# Tuning a minibinder against a CdiI domain protein

The target is a CdiI C-terminal domain-containing protein from Actinokineospora bangkokensis.

Target sequence: MSTAHWQPQDYRNSWALALRELLAAEVVDSCLVTSITEPAMSNFISCWPLYRRGEKVHVQEALIFLDVLEVPFDEHRPWLSVRPRRTVSEDGLAISEWVTSVGDVREFARTLGTAEGGEVDDGLREDLRG

Its site combines helices bearing Tyr11, Arg12, Trp15 and Phe108 with strands bearing Leu32, Trp48, Val59 and Trp98. The binder has 68 residues in three helices and meets this aromatic-rich surface mainly through its first helix and the following loop.

Starting binder: NSYTREEFIEIYSMQVLFLFYIQEPLGYSESEVRRYAEELVALAEGSDDETLRALVRRVRRALEERRQ

Predicted structure:
């Protein structure tokens, strides 16, 4: 069982892989791991699941509880531990969800790539456009 | 088990930039995202790390445009 405390580069690499997964198919589930700590401090991982359905990406906030996973958490493919999309919890409460576009996600992924270096930085606009 | 200041800013800037792209449905208010962005910029003020500075510049640009 891997319980490593992630460094900034690990988050960056994980997000790049998660966004590549999301952009590879029109129907796919991915996630952005936002916090992963040592097991002595926590038995869960915080993430933003990304549920792609065509041109829409539904985003949620979730916890992955490591001790209830049927398969050990895979740090290289965290989306394998994300539950299928639900809009109502087991308790009957609405699950907060928002929608964005594949275009917005693609632009964010480009922004993330230029921050890592080695990318051409030739005037891309990283601004939010509402 | 804590991050250095630079490590924290690097991780946090990724999250703040994502929120600027998708903020309204998430339930974070405009003022909350702005406050997080302003905190990030303040924390980064003294850094010479080029990668971190590039990220913070993007956050500053986003913050200024949302004020417009």
């Amino acid at each position: 069982m891997s319980t490593a405390h992630w460094q900034p580069q690990d988050y960056r690499n994980s997000w790049a892989l998660a966004l590549r997964e999301l952009l590879a198919a029109e129907v796919v589930d991915s996630c952005l791991v936002t916090s992963i700590t040592e097991p002595a401090m926590s038995n869960f991982i915080s993430c933003w699941p990304l549920y792609r359905r065509g041109e829409k990406v539904h985003v949620q906030e979730a916890l992955i509880f490591l001790d209830v996973l049927e398969v050990p958490f895979d740090e290289h493919r965290p989306w394998l531990s994300v539950r299928p999309r639900r809009t109502v919890s087991e308790d009957g409460l609405a699950i907060s969800e928002w929608v964005t576009s594949v275009g917005d996600v693609r632009e964010f992924a480009r922004t993330l790539g230029t921050a890592e270096g080695g990318e051409v930085d030739d005037g891309l606009r990283e601004d939010l456009r509402g | 088990n804590s991050y250095t200041r630079e490590e924290f800013i690097e991780i946090y800037s990724m999250q703040v930039l994502f929120l600027f792209y998708i903020q309204e449905p998430l339930g974070y208010s405009e003022s909350e995202v702005r406050r997080y962005a302003e905190e990030l910029v303040a924390l980064a003020e003294g850094s010479d790390d080029e990668t971190l500075r590039a990220l913070v510049r993007r956050v500053r640009r986003a913050l200024e445009e949302r004020r417009q």

All structures and binding changes described here are computational predictions, not observations. Each step mutates the working design, the best so far, and is compared with it.

## Step 1: L26P

The binder's loop residue Leu26 rests against the target's Trp98. What does proline do here?

Result: Predicted binding is improved, and L26P enters the working design. Pro26 keeps the Trp98 contact and adds the target's Glu97. Proline restricts the backbone and sits well on aromatic rings, so it may steady the loop.

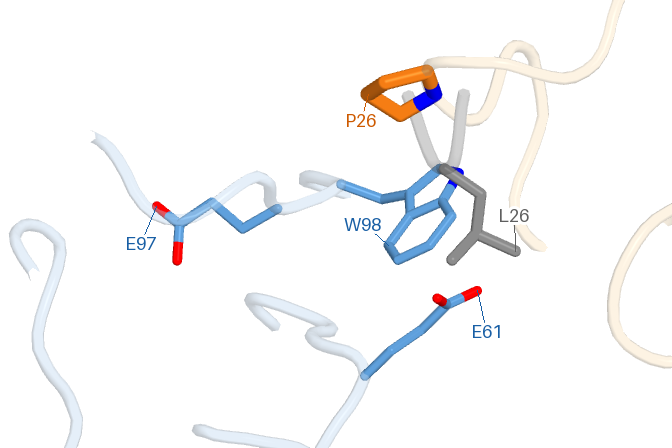
L26P near Glu61, Glu97 and Trp98, with the old side chain gray, the new one orange and target residues blue. Only one of the repeated predictions is pictured each time, with dashes for its possible hydrogen bonds; only those that persist from model to model count as bonds in the text.

## Step 2: E24G, P25L, E65R

In the binder, Glu24 grazes the target's Trp98, Pro25 lies against it, and Glu65 has no lasting target contact. How does changing all three fare?

Result: The trio is predicted to be advantageous and is kept. The binder shifts, and Leu25 now meets the target's Trp48, Val59 and Glu61, while Gly24 still grazes Trp98 and Arg65 stays free. The binder's Ile22 gains a backbone hydrogen bond to Trp98 and Pro26 reaches Ser96, although Tyr21 loses its hydrogen bond to Thr111. Glycine's flexibility may let leucine settle onto the hydrophobic strands, but no mutation is tested separately.

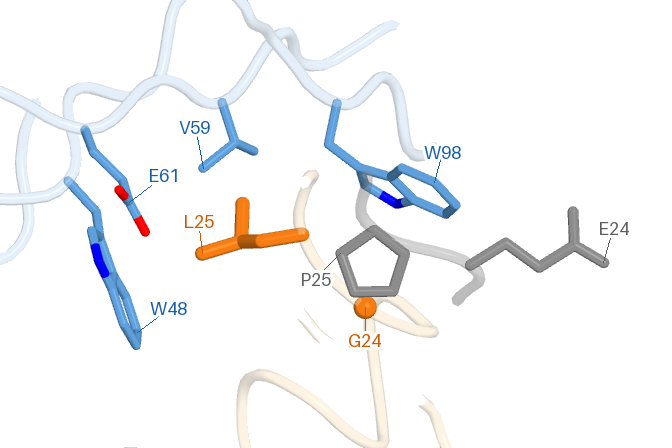
P25L and E24G with the target's Trp48, Val59, Glu61 and Trp98.

## Step 3: F20L, R58D

The binder's Phe20 makes no persistent target contact, while Arg58 touches the target's Thr111 and hydrogen-bonds to its backbone. What follows from a smaller side chain and a reversed charge?

Result: This is a predicted gain, and both mutations stay. Leu20 remains out of contact, and Asp58 only brushes Thr111. The binder's Arg65 forms a salt bridge with the target's Asp104, while its Tyr3 leaves His5. The new bridge may help, but neither mutation can be credited individually.

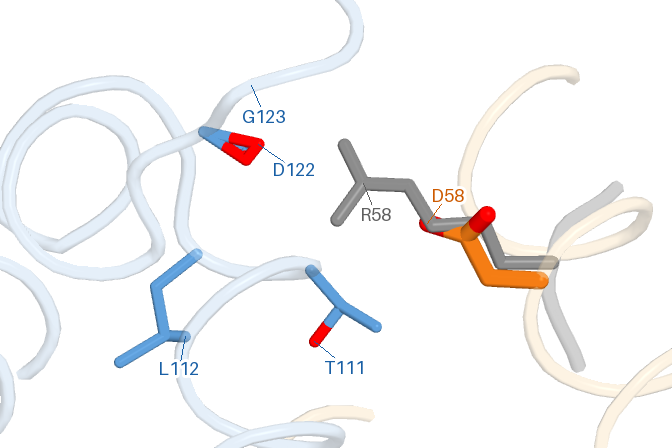
R58D with the target's Thr111, Leu112, Asp122 and Gly123.

## Step 4: E7V, E10D, Q15L

The binder's Glu7 and Glu10 touch the target's Pro8, and Glu10 pairs with Arg12. Its Gln15 contacts Trp15, Thr34 and Trp48, hydrogen-bonding to the Thr34 backbone. How do these replacements compare?

Result: Predicted affinity is much lower, and the set is discarded. Val7 and Asp10 retain their predecessors' contacts. Leu15 stays against both tryptophans and, like the binder's Ile11, reaches the target's Met1, but it cannot make the Thr34 hydrogen bond. The binder's Tyr3 also loses its bond to the Trp6 backbone. Leaving backbone groups without partners is a plausible cause, though Q15L is not isolated.

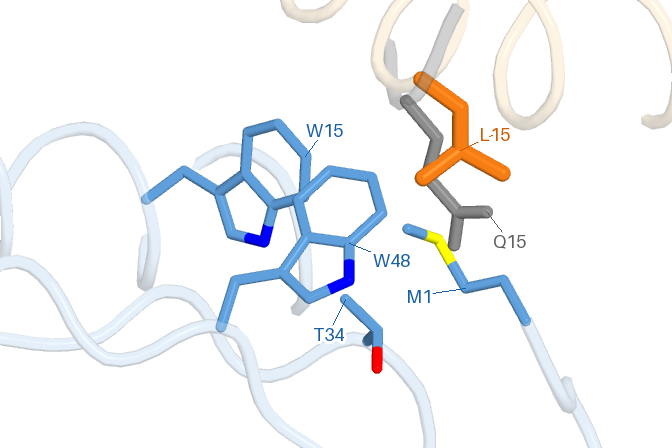
Q15L with the target's Met1, Trp15, Thr34 and Trp48.

## Step 5: I9L

Ile9, in the binder's first helix, has no regular partner on the target. What does its isomer leucine do?

Result: The mutant is superior by the score and becomes the working design. Leu9 is also away from the target, yet the binder's Met14 gains Leu112, Tyr21 recovers its hydrogen bond to Thr111, and Asp58 sits closer against Thr111. Leucine favors helices more than isoleucine does and may subtly reposition this one.

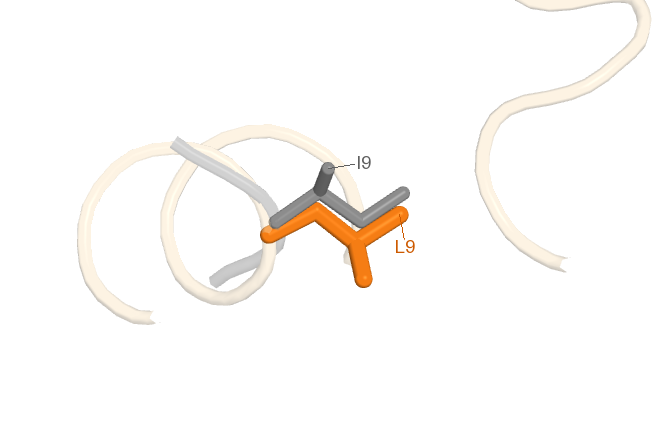
I9L, with no target residue near enough to be drawn.

## Step 6: N1Q, F18D, L19F

The binder's Asn1 is free. Phe18 nestles among the target's Trp15, Leu32, Trp48 and Phe108, and Leu19 touches Trp48. What happens when all three change?

Result: The predicted loss is large, and the mutations are dropped. The model finds no reliable binding arrangement, so new contacts cannot be read. F18D is the likeliest cause, since burying a charge among hydrophobic side chains is costly, but the bulkier Phe19 could contribute.

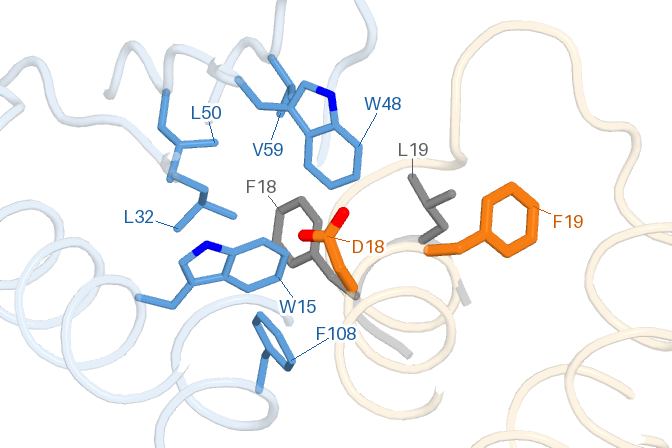
F18D and L19F with the target's Trp15, Leu32, Trp48, Leu50, Val59 and Phe108.

## Step 7: Y21F, L43E, A54S

The binder's Tyr21 lies against the target's Glu107 and Phe108 and hydrogen-bonds to Thr111. Leu43 is off the interface, and Ala54 skims Ala115. What is the combined effect?

Result: Predicted binding is essentially unchanged, so the working design stands. Phe21 touches all of tyrosine's partners without the hydrogen bond, while Glu43 and Ser54 have no sustained contact. The ring may matter more than its hydroxyl.

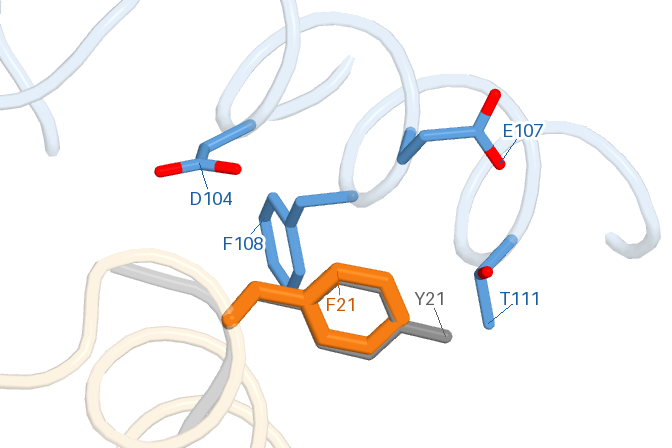
Y21F with the target's Asp104, Glu107, Phe108 and Thr111.

## Step 8: Y21F

The binder's Tyr21 still offers its ring to the target's Glu107 and Phe108 and its hydroxyl to Thr111. What does removing only the hydroxyl do?

Result: Y21F is predicted to be tolerated, with no clear gain, and is not adopted. Phe21 again contacts all three, suggesting that the hydrogen bond adds little over nonpolar contact.

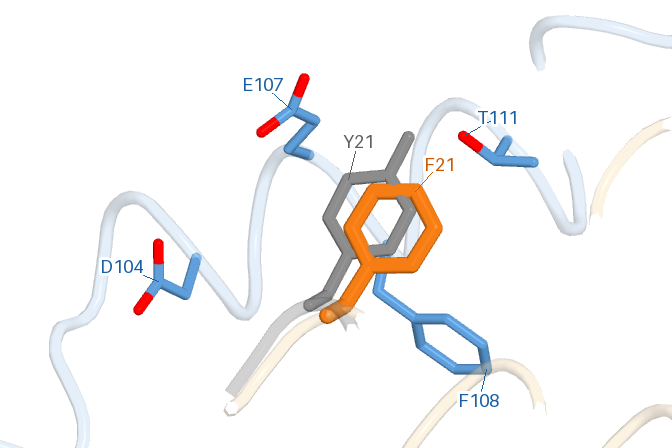
Y21F beside the target's Asp104, Glu107, Phe108 and Thr111.

## Step 9: D58Y

The binder's Asp58 touches the target's Thr111. How does a large aromatic side chain compare?

Result: Predicted affinity is about the same, and Asp58 stays. Tyr58 reaches both Thr111 and Ala115, but extra contact at this edge of the site appears to be worth little.

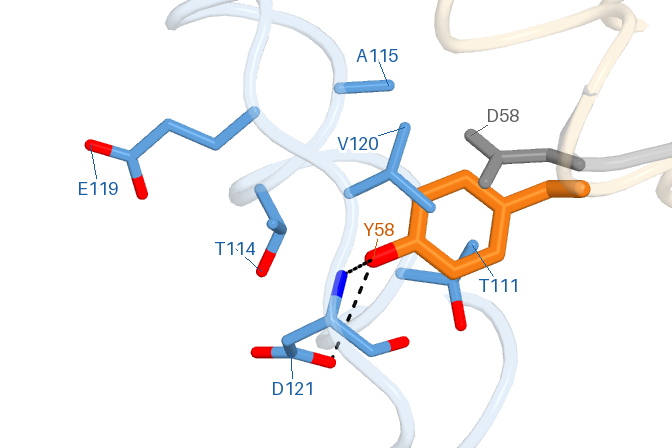
D58Y with the target's Thr111, Thr114, Ala115 and Glu119 to Asp121.

## Step 10: Y21F, A54S, R61E

The binder's Tyr21 contacts the target's Glu107, Phe108 and Thr111, Ala54 lightly meets Ala115, and Arg61 has no stable partner. What does this combination do?

Result: It is level with the working design by the score and is set aside. Phe21 keeps tyrosine's neighbors, Ser54 skims Ala115, and the binder's Glu61 remains free. The charge reversal probably lies too far from the contact surface to matter.

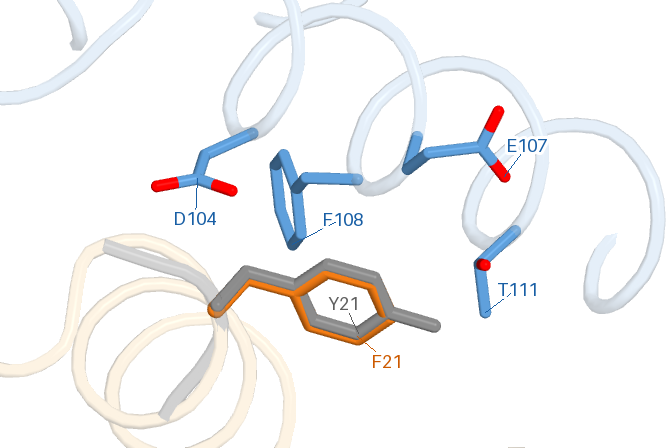
Y21F among the target's Asp104, Glu107, Phe108 and Thr111.

## Step 11: I22V

The binder's Ile22 contacts the target's Trp98 and Thr100, with a backbone hydrogen bond to Trp98. What does trimming one carbon do?

Result: Predicted binding is about unchanged, and Ile22 is retained. Val22 preserves the hydrogen bond and the Thr100 contact but no longer presses against Trp98. The binder's Phe18 picks up Val59, which may compensate.

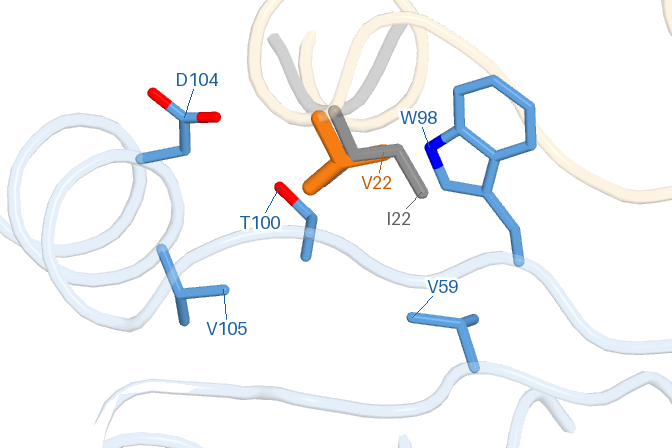
I22V with the target's Val59, Trp98, Thr100, Asp104 and Val105.

## Step 12: L17F

The binder's Leu17 leans on the target's Phe108. How does an aromatic ring fare here?

Result: L17F is predicted to be strongly damaging and is rejected. Phe17 touches Phe108 and Thr111, while the binder's Tyr21 loses its hydrogen bond to Thr111. Step 8 shows that bond to be dispensable, so its loss is an unlikely explanation. The rigid ring may instead crowd the two helices.

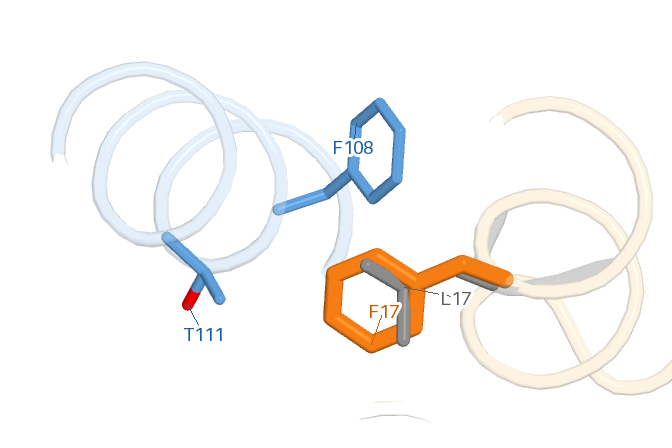
L17F with the target's Phe108 and Thr111.

## Step 13: N1L, P26Q

The binder's Asn1 is unengaged, and Pro26 contacts the target's Ser96, Glu97 and Trp98. What comes of replacing both?

Result: Predicted binding is reduced, so neither mutation is kept. Leu1 reaches the target's Glu38 and the binder's Phe18 gains Val59, but Gln26 retains only Ser96. Losing proline's rigidity and its Trp98 contact is the probable cause, consistent with step 1.

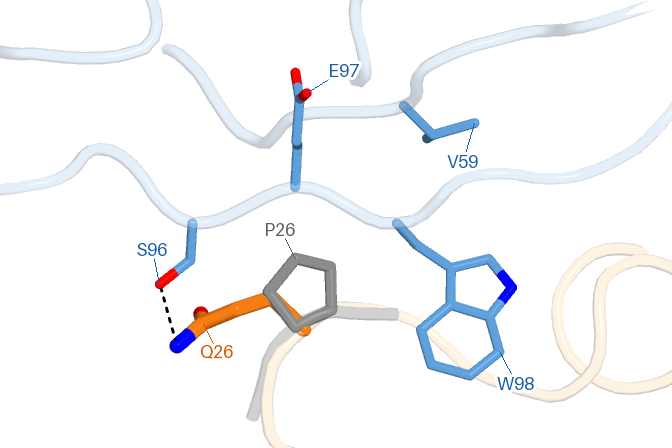
P26Q with the target's Val59, Ser96, Glu97 and Trp98.

## Step 14: Y3F, I11V, M14F

The binder's Tyr3 hydrogen-bonds to the backbone of the target's Trp6. Ile11 touches Pro8 and Tyr11, and Met14 lies among Tyr11, Arg12, Trp15 and Leu112. How does this set perform?

Result: It is inferior by the score and is discarded. Phe3 trades the hydrogen bond for contact with Gln7 and Pro8, Val11 keeps the same partners, and Phe14 loses Leu112. The missing hydroxyl, the shorter valine or a ring less adaptable than methionine could each contribute.

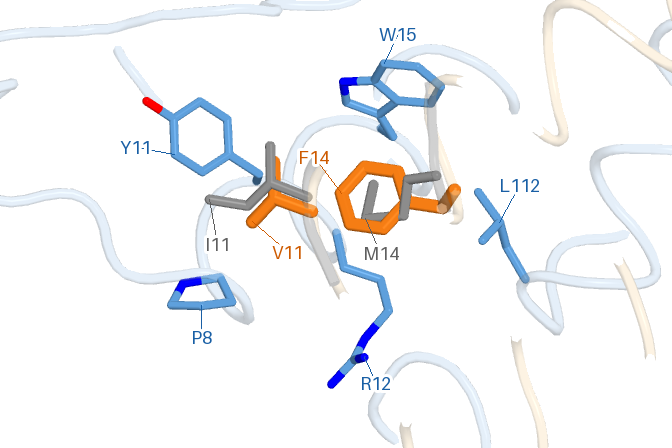
M14F and I11V with the target's Pro8, Tyr11, Arg12, Trp15 and Leu112.

## Step 15: E6D, Y21F

The binder's Glu6 has no consistent target contact, while Tyr21 meets the target's Glu107, Phe108 and Thr111. What does this pairing do?

Result: Predicted affinity is higher, and both mutations join the working design. Asp6 stays free, Phe21 keeps the same neighbors, and the binder's Thr51 now touches the target's Arg12. Since Y21F alone is neutral, the gain seems to need E6D, by itself or in combination. The contacts do not show how it acts.

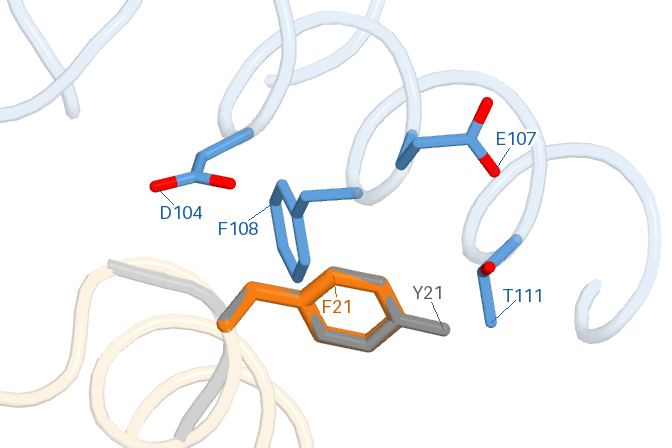
Y21F and the target's Asp104, Glu107, Phe108 and Thr111.

## Step 16: T51Q

Thr51, in the binder's third helix, touches the target's Arg12. What does a longer polar side chain do?

Result: T51Q is predicted to be tolerated but no better, and Thr51 stays. Gln51 keeps the contact and adds a hydrogen bond to Arg12, which may merely replace bonds to water.

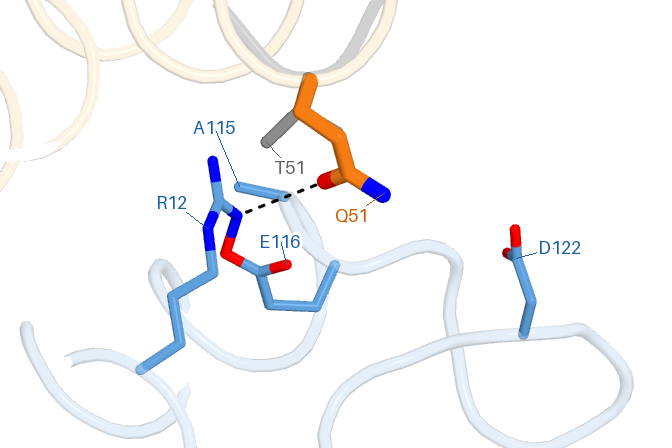
T51Q with the target's Arg12, Ala115, Glu116 and Asp122.

## Step 17: F21I, G24L, D58Y

The binder's Phe21 contacts the target's Glu107, Phe108 and Thr111, Gly24 grazes Trp98, and Asp58 touches Thr111. How do these substitutions fare together?

Result: This is a predicted loss, and the working design is unchanged. Ile21 touches Asp104 and Phe108 but leaves Glu107 and Thr111. Leu24 meets Trp98 and makes a backbone hydrogen bond to it. Tyr58 extends to Ala115 and Val120 and bonds to the Asp121 backbone, while the binder's Ala54 and Arg57 reach Gly118 and Val120. However, the binder's Phe18 loses the target's Trp15, so peripheral gains may come at the center's expense. D58Y alone is neutral on an earlier design, which casts more suspicion on F21I or G24L.

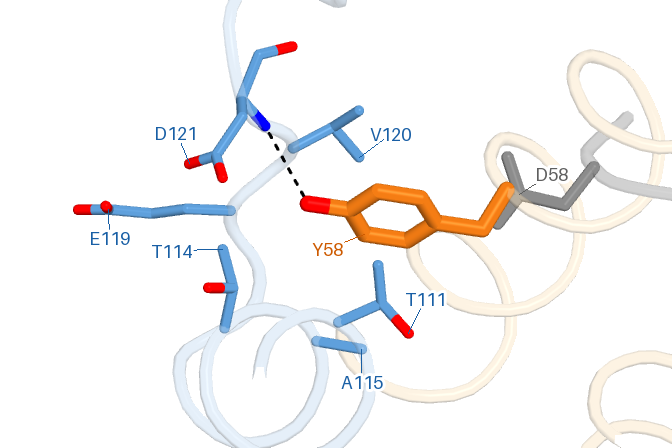
D58Y near the target's Thr111, Thr114, Ala115 and Glu119 to Asp121.

## The final design

The best design comes from step 15 and carries E6D, I9L, F20L, Y21F, E24G, P25L, L26P, R58D and E65R. Its predicted binding is greatly improved over the start, and its interface is modelled with confidence.

Final binder: NSYTRDEFLEIYSMQVLFLLFIQGLPGYSESEVRRYAEELVALAEGSDDETLRALVRDVRRALERRRQ

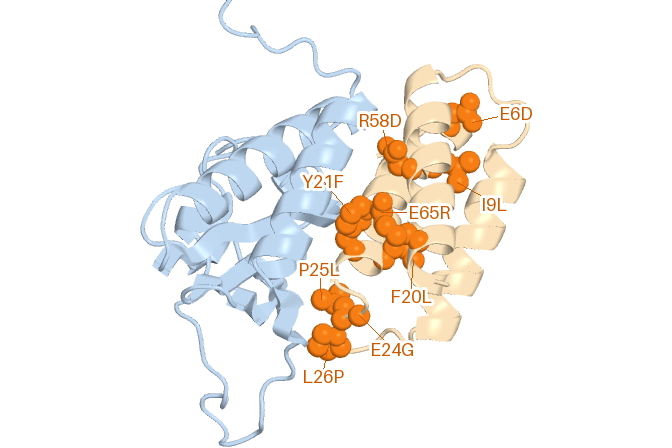
The final complex, with the target pale blue, the binder pale orange and side chains that differ from the start as orange spheres.

## What this target wants

The predictions favor a hydrophobic face on the binder's first helix. Phe18 fills the pocket formed by the target's Trp15, Leu32, Trp48 and Phe108, flanked by flexible Met14 and by Leu17 and Leu19. Binder position 21 suits either tyrosine or phenylalanine, and position 22 either isoleucine or valine. In the loop, the favored combination is Gly24, Leu25 against the target's Trp48 and Val59, and Pro26 against Trp98.

The best-scoring design also retains polar anchors: binder Gln15 to the Thr34 backbone, Tyr3 to the Trp6 backbone, and Glu10 to Arg12. None is tested alone. Positions away from the target can matter too, as Leu9 shows.

The predictions argue against phenylalanine at binder position 17 and, less directly, against charge at 18, leucine at 15 and glutamine at 26. Added contacts at peripheral positions 51 and 58 bring no predicted benefit on their own.